Improving a nanobody against the MoaE subunit of molybdopterin synthase, one mutant at a time

The target is MoaE, the molybdopterin synthase subunit, from Euryarchaeota: MIAITRDPIDPYKFIESAKKPETGGIVTFIGTVRDDGIEALDLDVCEEVALSDLNTIAKQATADYHLNTVDIVHRVGRMELTETILVIVVGVSHRQEGFAACSWILEQIKAFVPIWKKDICKNGESWHFSKEEGS
The starting nanobody, numbered like the target sequentially along the chain, is: QVQLVESGGGLVQPRGSLRLSCAASGFTVSEHFMSWYRQAPGKEREMVSTIMPNSDRANYSDSVKGRFTISRDNAKNTVYLHMNSLKPEDTAVYYCNALPNRNLPWGQGTQVTVSS
Every complex described here was modelled, and every effect on binding was predicted by scoring those modelled interfaces; none of it was measured.

1. The first mutant carried Arg57Tyr in CDR2 and Leu99Thr in CDR3, and it ranked far lower than the starting design, which remained the running best. Arg57 had formed a salt bridge with the target's Asp53 and a side-chain hydrogen bond to the backbone of the target's Phe112, while Leu99 had only grazed the target's Trp104. The model placed neither new residue reliably, so their contacts are unknown. The bulky tyrosine ring may have fitted poorly, but the pair cannot be separated here.

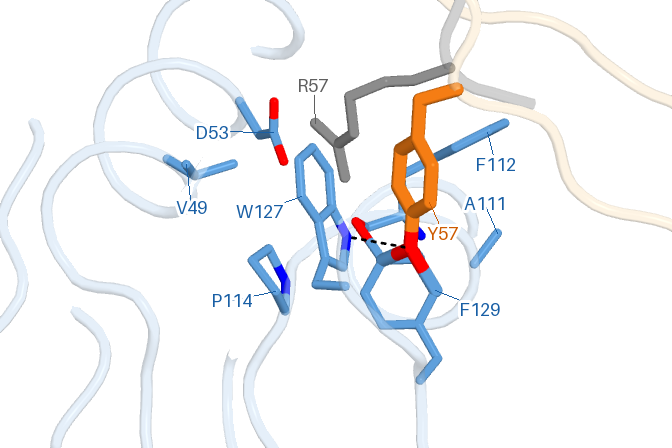
Arg57Tyr, with the old side chain in gray, the new one in orange and target residues including Asp53, Phe112 and Trp127 in blue. Only one of the repeated predictions is pictured each time, with dashes for its possible hydrogen bonds; only those that persist from model to model count as bonds in the text.

2. The next mutant combined Asn59Gln in CDR2 with Asn101Leu in CDR3. It scored below the running best, which stayed unchanged. Asn59 had packed against the target's Ala111 and Phe112, and Asn101 had made slight contact with the target's Asp64. Neither replacement had a dependable modelled position. Leucine cannot offer the polar side chain that asparagine can, which may have mattered beside an aspartate, though glutamine's extra length could equally be to blame.

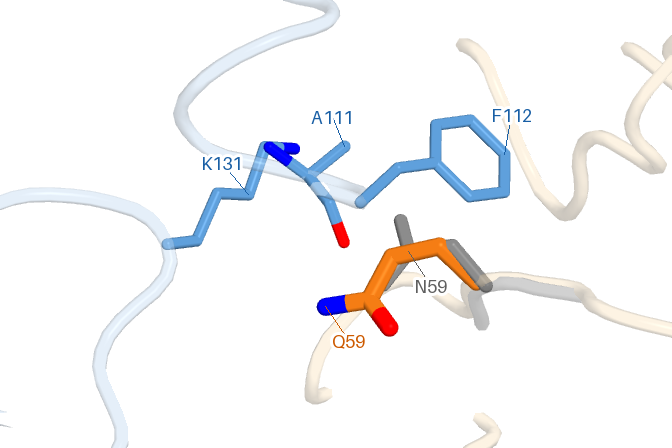
Asn59Gln beside the target's Ala111, Phe112 and Lys131.

3. Thr50Ala and Asn59Lys, both in CDR2, were tested together, and predicted affinity was far lower than for the running best, which was kept. In that design, Thr50 packed on the target's Phe112 and Asn59 on its Ala111 and Phe112. The mutant's own contacts could not be read with confidence. One possible reason is that lysine brought a long, charged chain to a spot where asparagine had packed compactly, but the loss of Thr50's bulk may have contributed.

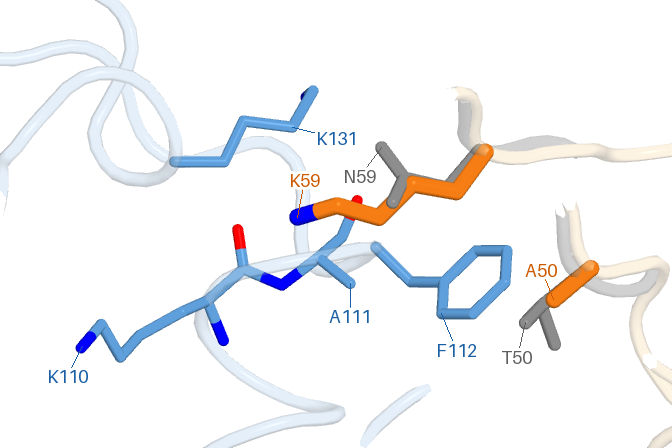
Asn59Lys and Thr50Ala, laid onto the earlier design's pose, near the target's Lys110, Ala111, Phe112 and Lys131.

4. Arg57Tyr was then made alone, and this mutant scored far below the running best, which still stood. With no second mutation involved, the drop belonged to tyrosine at position 57. The arginine's salt bridge to the target's Asp53 and its hydrogen bond to the backbone of Phe112 were the contacts at stake; the tyrosine had no reliable pose. The likeliest reason is that this site accommodates a large aromatic ring badly.

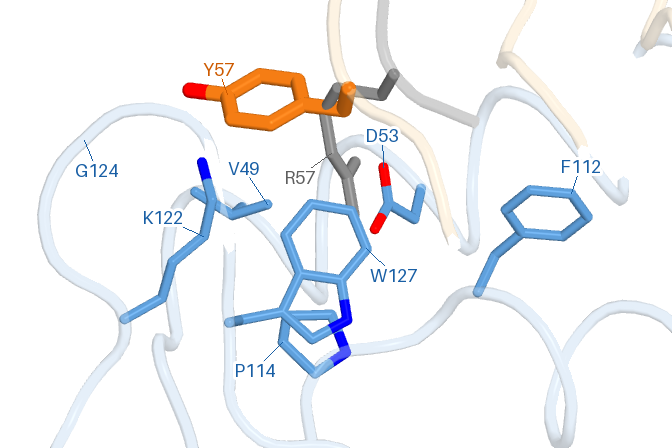
Arg57Tyr near the target's Asp53, Phe112, Pro114 and Trp127.

5. Arg57Lys was paired with Arg102Gly in CDR3, and the mutant ranked level with the running best, so nothing was carried forward. Lys57 kept both the salt bridge to the target's Asp53 and the hydrogen bond to the backbone of Phe112, and also packed on Phe112. Arg102 had packed on the target's Tyr65 and Glu97 and formed a salt bridge with Glu97; Gly102 had no steady contact. Lysine's retained positive charge probably preserved the first site, but the pair does not show what each mutation cost or gained.

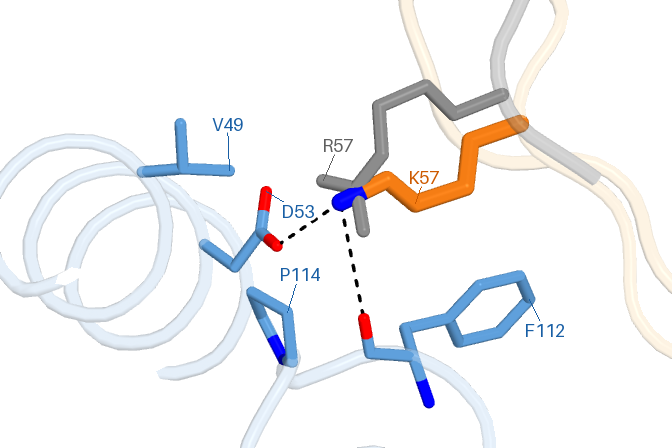
Arg57Lys near the target's Val49, Asp53, Phe112 and Pro114.

6. Arg57Tyr returned, this time with Leu99Arg, and predicted affinity was again far lower than for the running best, which was retained. The arginine at 57 had bridged to the target's Asp53, and Leu99 had just touched its Trp104; neither new side chain was placed with confidence. Because Arg57Tyr alone had produced a similarly large drop, the poorly suited ring at 57 may account for much of this one. The effect of Arg99 remains unknown.

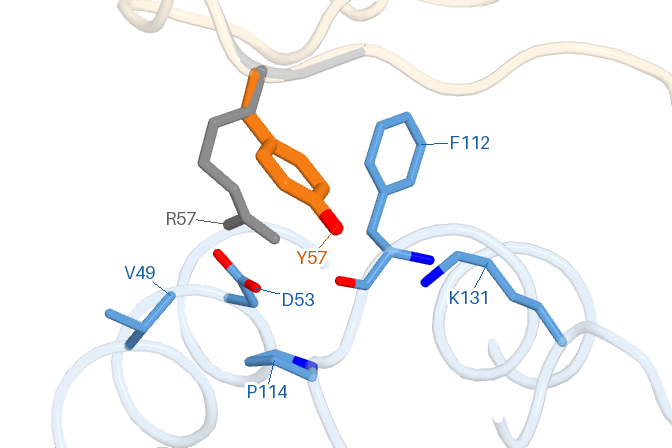
Arg57Tyr, laid onto the earlier design's pose, near the target's Asp53, Phe112, Pro114 and Lys131.

7. Leu104Ile, in CDR3, was a single mutation, and the mutant scored above the running best and replaced it. Neither leucine nor isoleucine at 104 touched the target steadily. Elsewhere, the binder's Phe33 lost its packing on the target's Ile57, and Arg102 lost its packing on Tyr65. The modelled contacts therefore do not explain the gain.

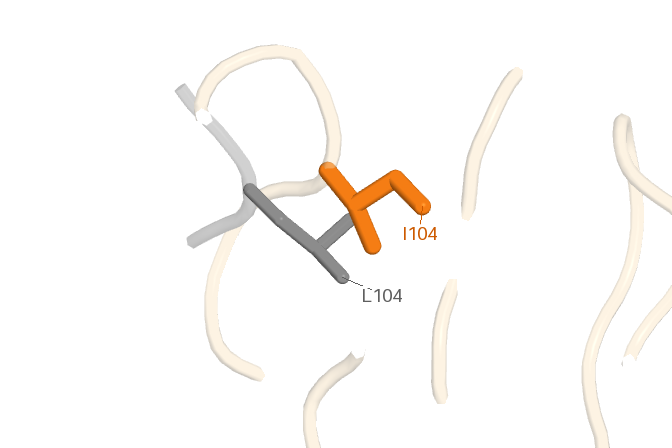
Leu104Ile, with no target residue close enough to be drawn.

8. Arg57Ala was made in the design now carrying Ile104, and the mutant ranked about the same as that running best, which was kept. The arginine's salt bridge to the target's Asp53 and its hydrogen bond to the backbone of Phe112 both disappeared, while Ala57 packed on Phe112. A small side chain was evidently tolerated by the model, perhaps because it fitted against Phe112 without crowding. Losing the charge alone thus seems an unlikely explanation for tyrosine's poor showing.

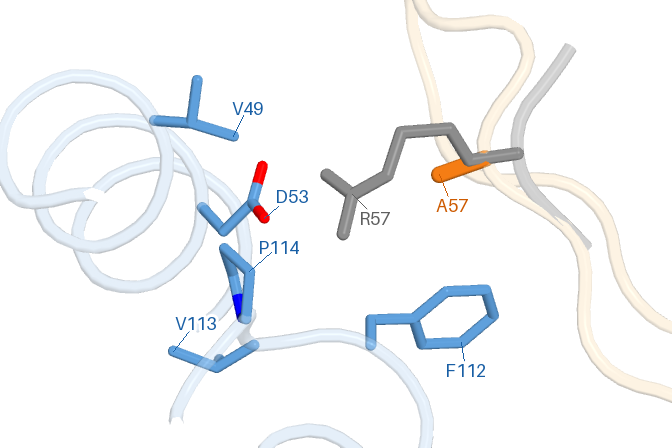
Arg57Ala near the target's Asp53, Phe112, Val113 and Pro114.

9. Met52Leu, in CDR2, gave a mutant that scored below the running best, so Met52 stayed. The methionine had packed on the target's Asp53, Thr56 and Phe112; the leucine kept only Phe112. The binder's Phe33 regained packing on Ile57, which did not make up the difference. Leucine's shorter reach is a plausible reason for the lost contacts.

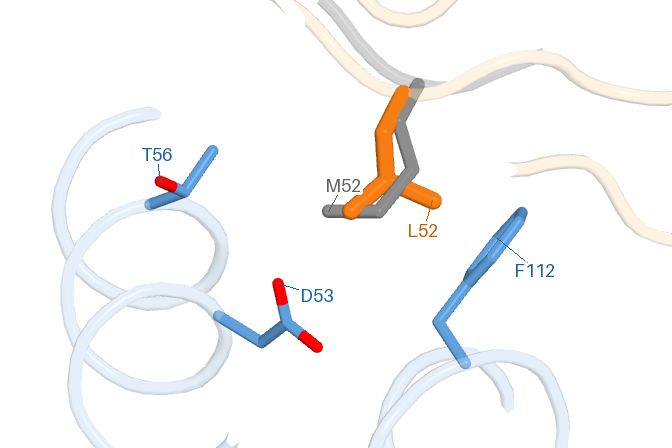
Met52Leu near the target's Asp53, Thr56 and Phe112.

10. Thr50Pro and Arg57His were combined in CDR2, and the mutant ranked far lower than the running best, which did not change. Thr50 had packed on the target's Phe112, and Arg57 had contacted Asp53 and the backbone of Phe112. Neither replacement could be placed reliably. Proline's rigidity may have disturbed the loop, but histidine's ring at 57 is also a candidate, and the two were not separated.

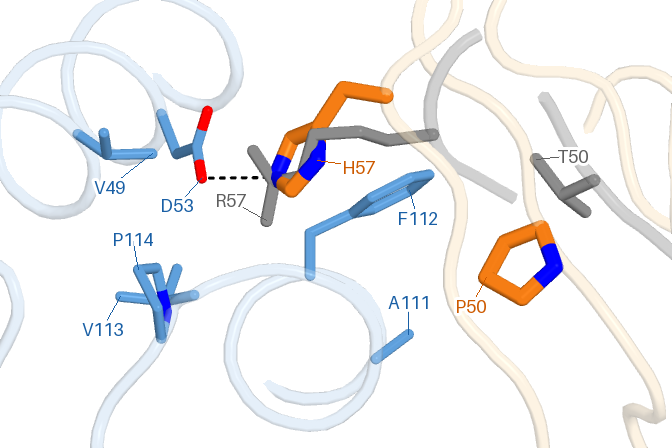
Arg57His and Thr50Pro near the target's Asp53, Ala111, Phe112 and Pro114.

11. Leu99Asn was tested by itself, and predicted affinity was higher than for the running best, so Asn99 was carried forward alongside Ile104. Leu99 had made only marginal contact with the target's Trp104, whereas Asn99 formed a hydrogen bond to it. The binder's Arg102 also gained packing on the target's Asp64. The likely advantage is that asparagine's polar side chain can hydrogen-bond, which leucine's cannot.

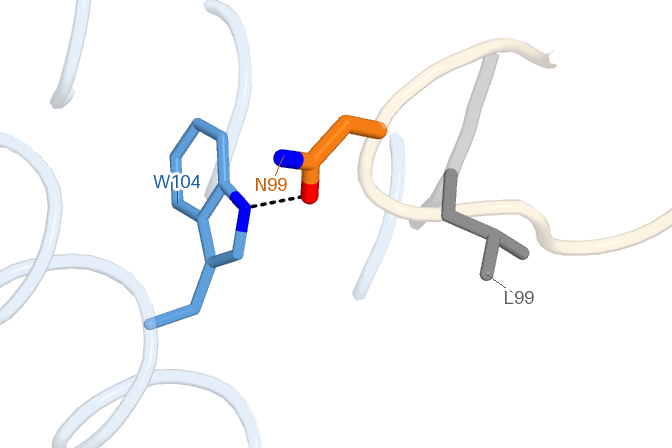
Leu99Asn beside the target's Trp104.

12. Pro53Met in CDR2 and Pro100Leu in CDR3 went in together, and the mutant scored far below the running best, which was kept. Met53 held the packing on the target's Thr56 and added Gln60. Leu100, however, lost Pro100's packing on Asp64, Tyr65 and Trp104. Asn99's hydrogen bond to Trp104 and Arg102's packing on Asp64 also vanished, despite new contacts from Phe33 to Ile57 and Asn101 to Asp64. Flexible leucine may have held the CDR3 loop less firmly than rigid proline, though Met53 cannot be cleared.

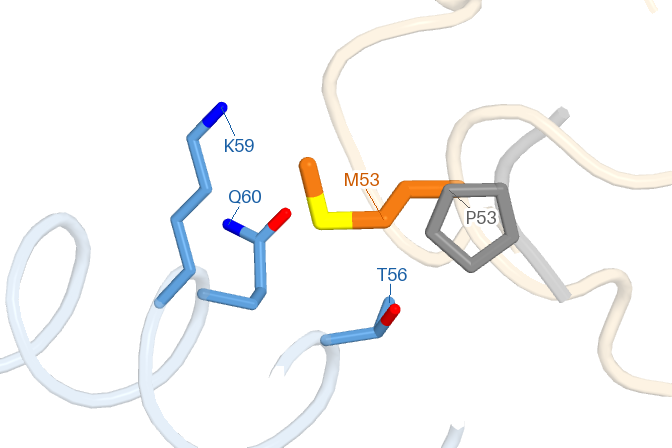
Pro53Met near the target's Thr56, Lys59 and Gln60.

13. Pro53Ser was paired with Asn103Gly in CDR3, and the mutant ranked higher than the running best, so both mutations were carried forward. Pro53 had packed on the target's Thr56; Ser53 instead hydrogen-bonded to Gln60. Position 103 had no steady target contact before or after. The backbone of the binder's Glu31 gained a hydrogen bond to Gln60, and Phe33 gained packing on Ile57 and Gln108. Serine's small polar side chain probably suited Gln60, but the gain cannot be assigned to either mutation alone.

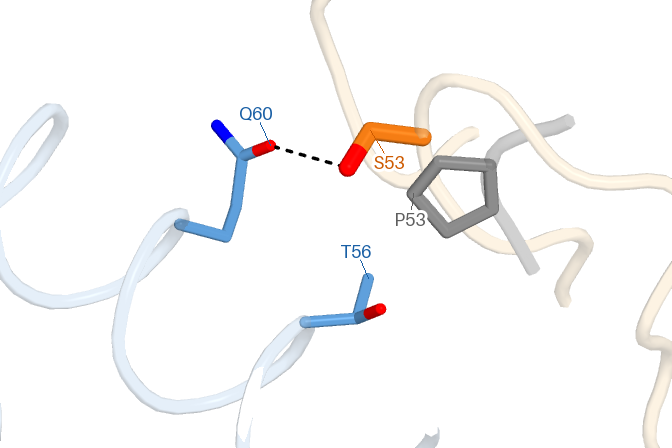
Pro53Ser near the target's Thr56 and Gln60.

14. Ser53Arg was made on that improved design, and predicted affinity was far lower than for the running best, so Ser53 remained. The serine had hydrogen-bonded to the target's Gln60; the arginine had no reliable pose, leaving its contacts unknown. As this was a single mutation, the drop belonged to it. Arginine's much greater size was probably hard to fit where serine had sat.

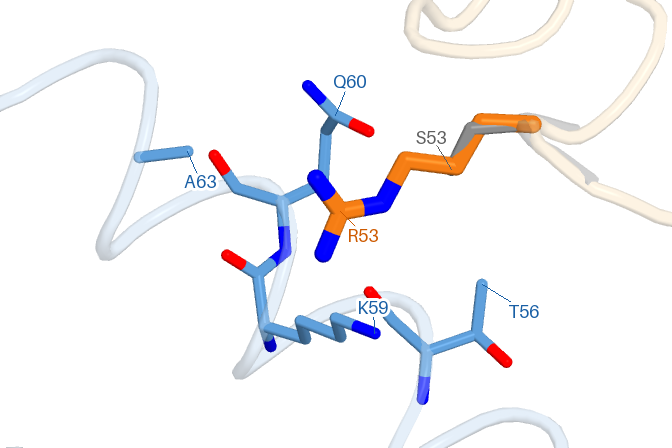
Ser53Arg, laid onto the earlier design's pose, near the target's Thr56, Lys59, Gln60 and Ala63.

15. Phe33Trp in CDR1 was combined with Pro100Leu, and the mutant scored far below the running best, which was left unchanged. Phe33 had packed on the target's Thr56, Ile57, Gln60, Trp104, Gln108 and Phe112, and Pro100 on its Asp64, Tyr65 and Trp104. Neither new residue was placed with confidence. Tryptophan's larger ring may have been too big for so enclosed a position, but Leu100 could also have caused the drop.

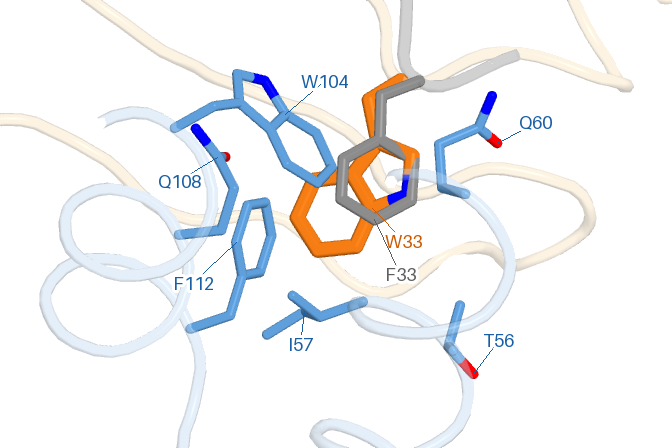
Phe33Trp near the target's Thr56, Ile57, Gln60, Trp104, Gln108 and Phe112.

The best design overall was the thirteenth mutant, carrying Pro53Ser, Leu99Asn, Asn103Gly and Leu104Ile. It ranked far higher than the starting design, and its modelled interface was confident: QVQLVESGGGLVQPRGSLRLSCAASGFTVSEHFMSWYRQAPGKEREMVSTIMSNSDRANYSDSVKGRFTISRDNAKNTVYLHMNSLKPEDTAVYYCNANPNRGIPWGQGTQVTVSS

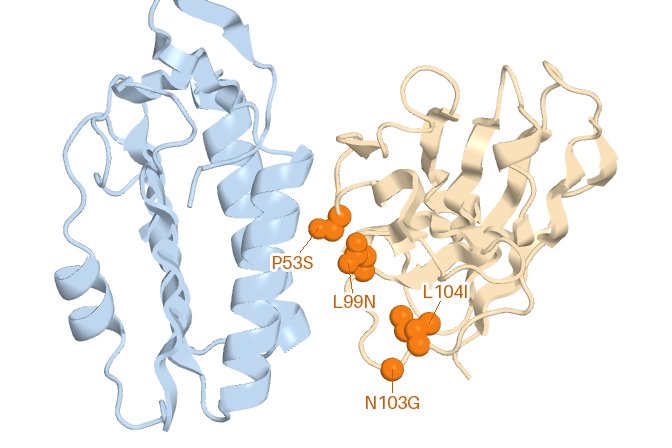
The whole final complex, with the target in pale blue, the binder in pale orange and the side chains that differ from the start as orange spheres.

What this target wants from a binder, as far as the predictions go, is an aromatic centre with polar and charged contacts around it. Phe33 fills the centre, among the target's Thr56, Ile57, Gln60, Trp104, Gln108 and Phe112. Met52, Thr50 and Asn59 pack around Phe112, and the predictions favor methionine over leucine at 52. Position 53 favors a small polar residue such as serine, and arginine there is best avoided. At 57, arginine can pair with Asp53, but alanine ranked level with it, so the charge looks useful rather than essential; tyrosine is the clear choice to avoid.

In CDR3, asparagine at 99 is favored for its hydrogen bond to Trp104. Pro100 packs on Asp64, Tyr65 and Trp104, and leucine there did badly twice, though always beside another mutation. Arg102 pairs with Glu97, yet its value is unsettled, because glycine was tried only together with Lys57 and the result was level. The cases against tryptophan at 33, glutamine or lysine at 59, and alanine or proline at 50 are likewise tentative, since each was tested only in a pair. Isoleucine at 104 is favored for reasons the contacts do not reveal.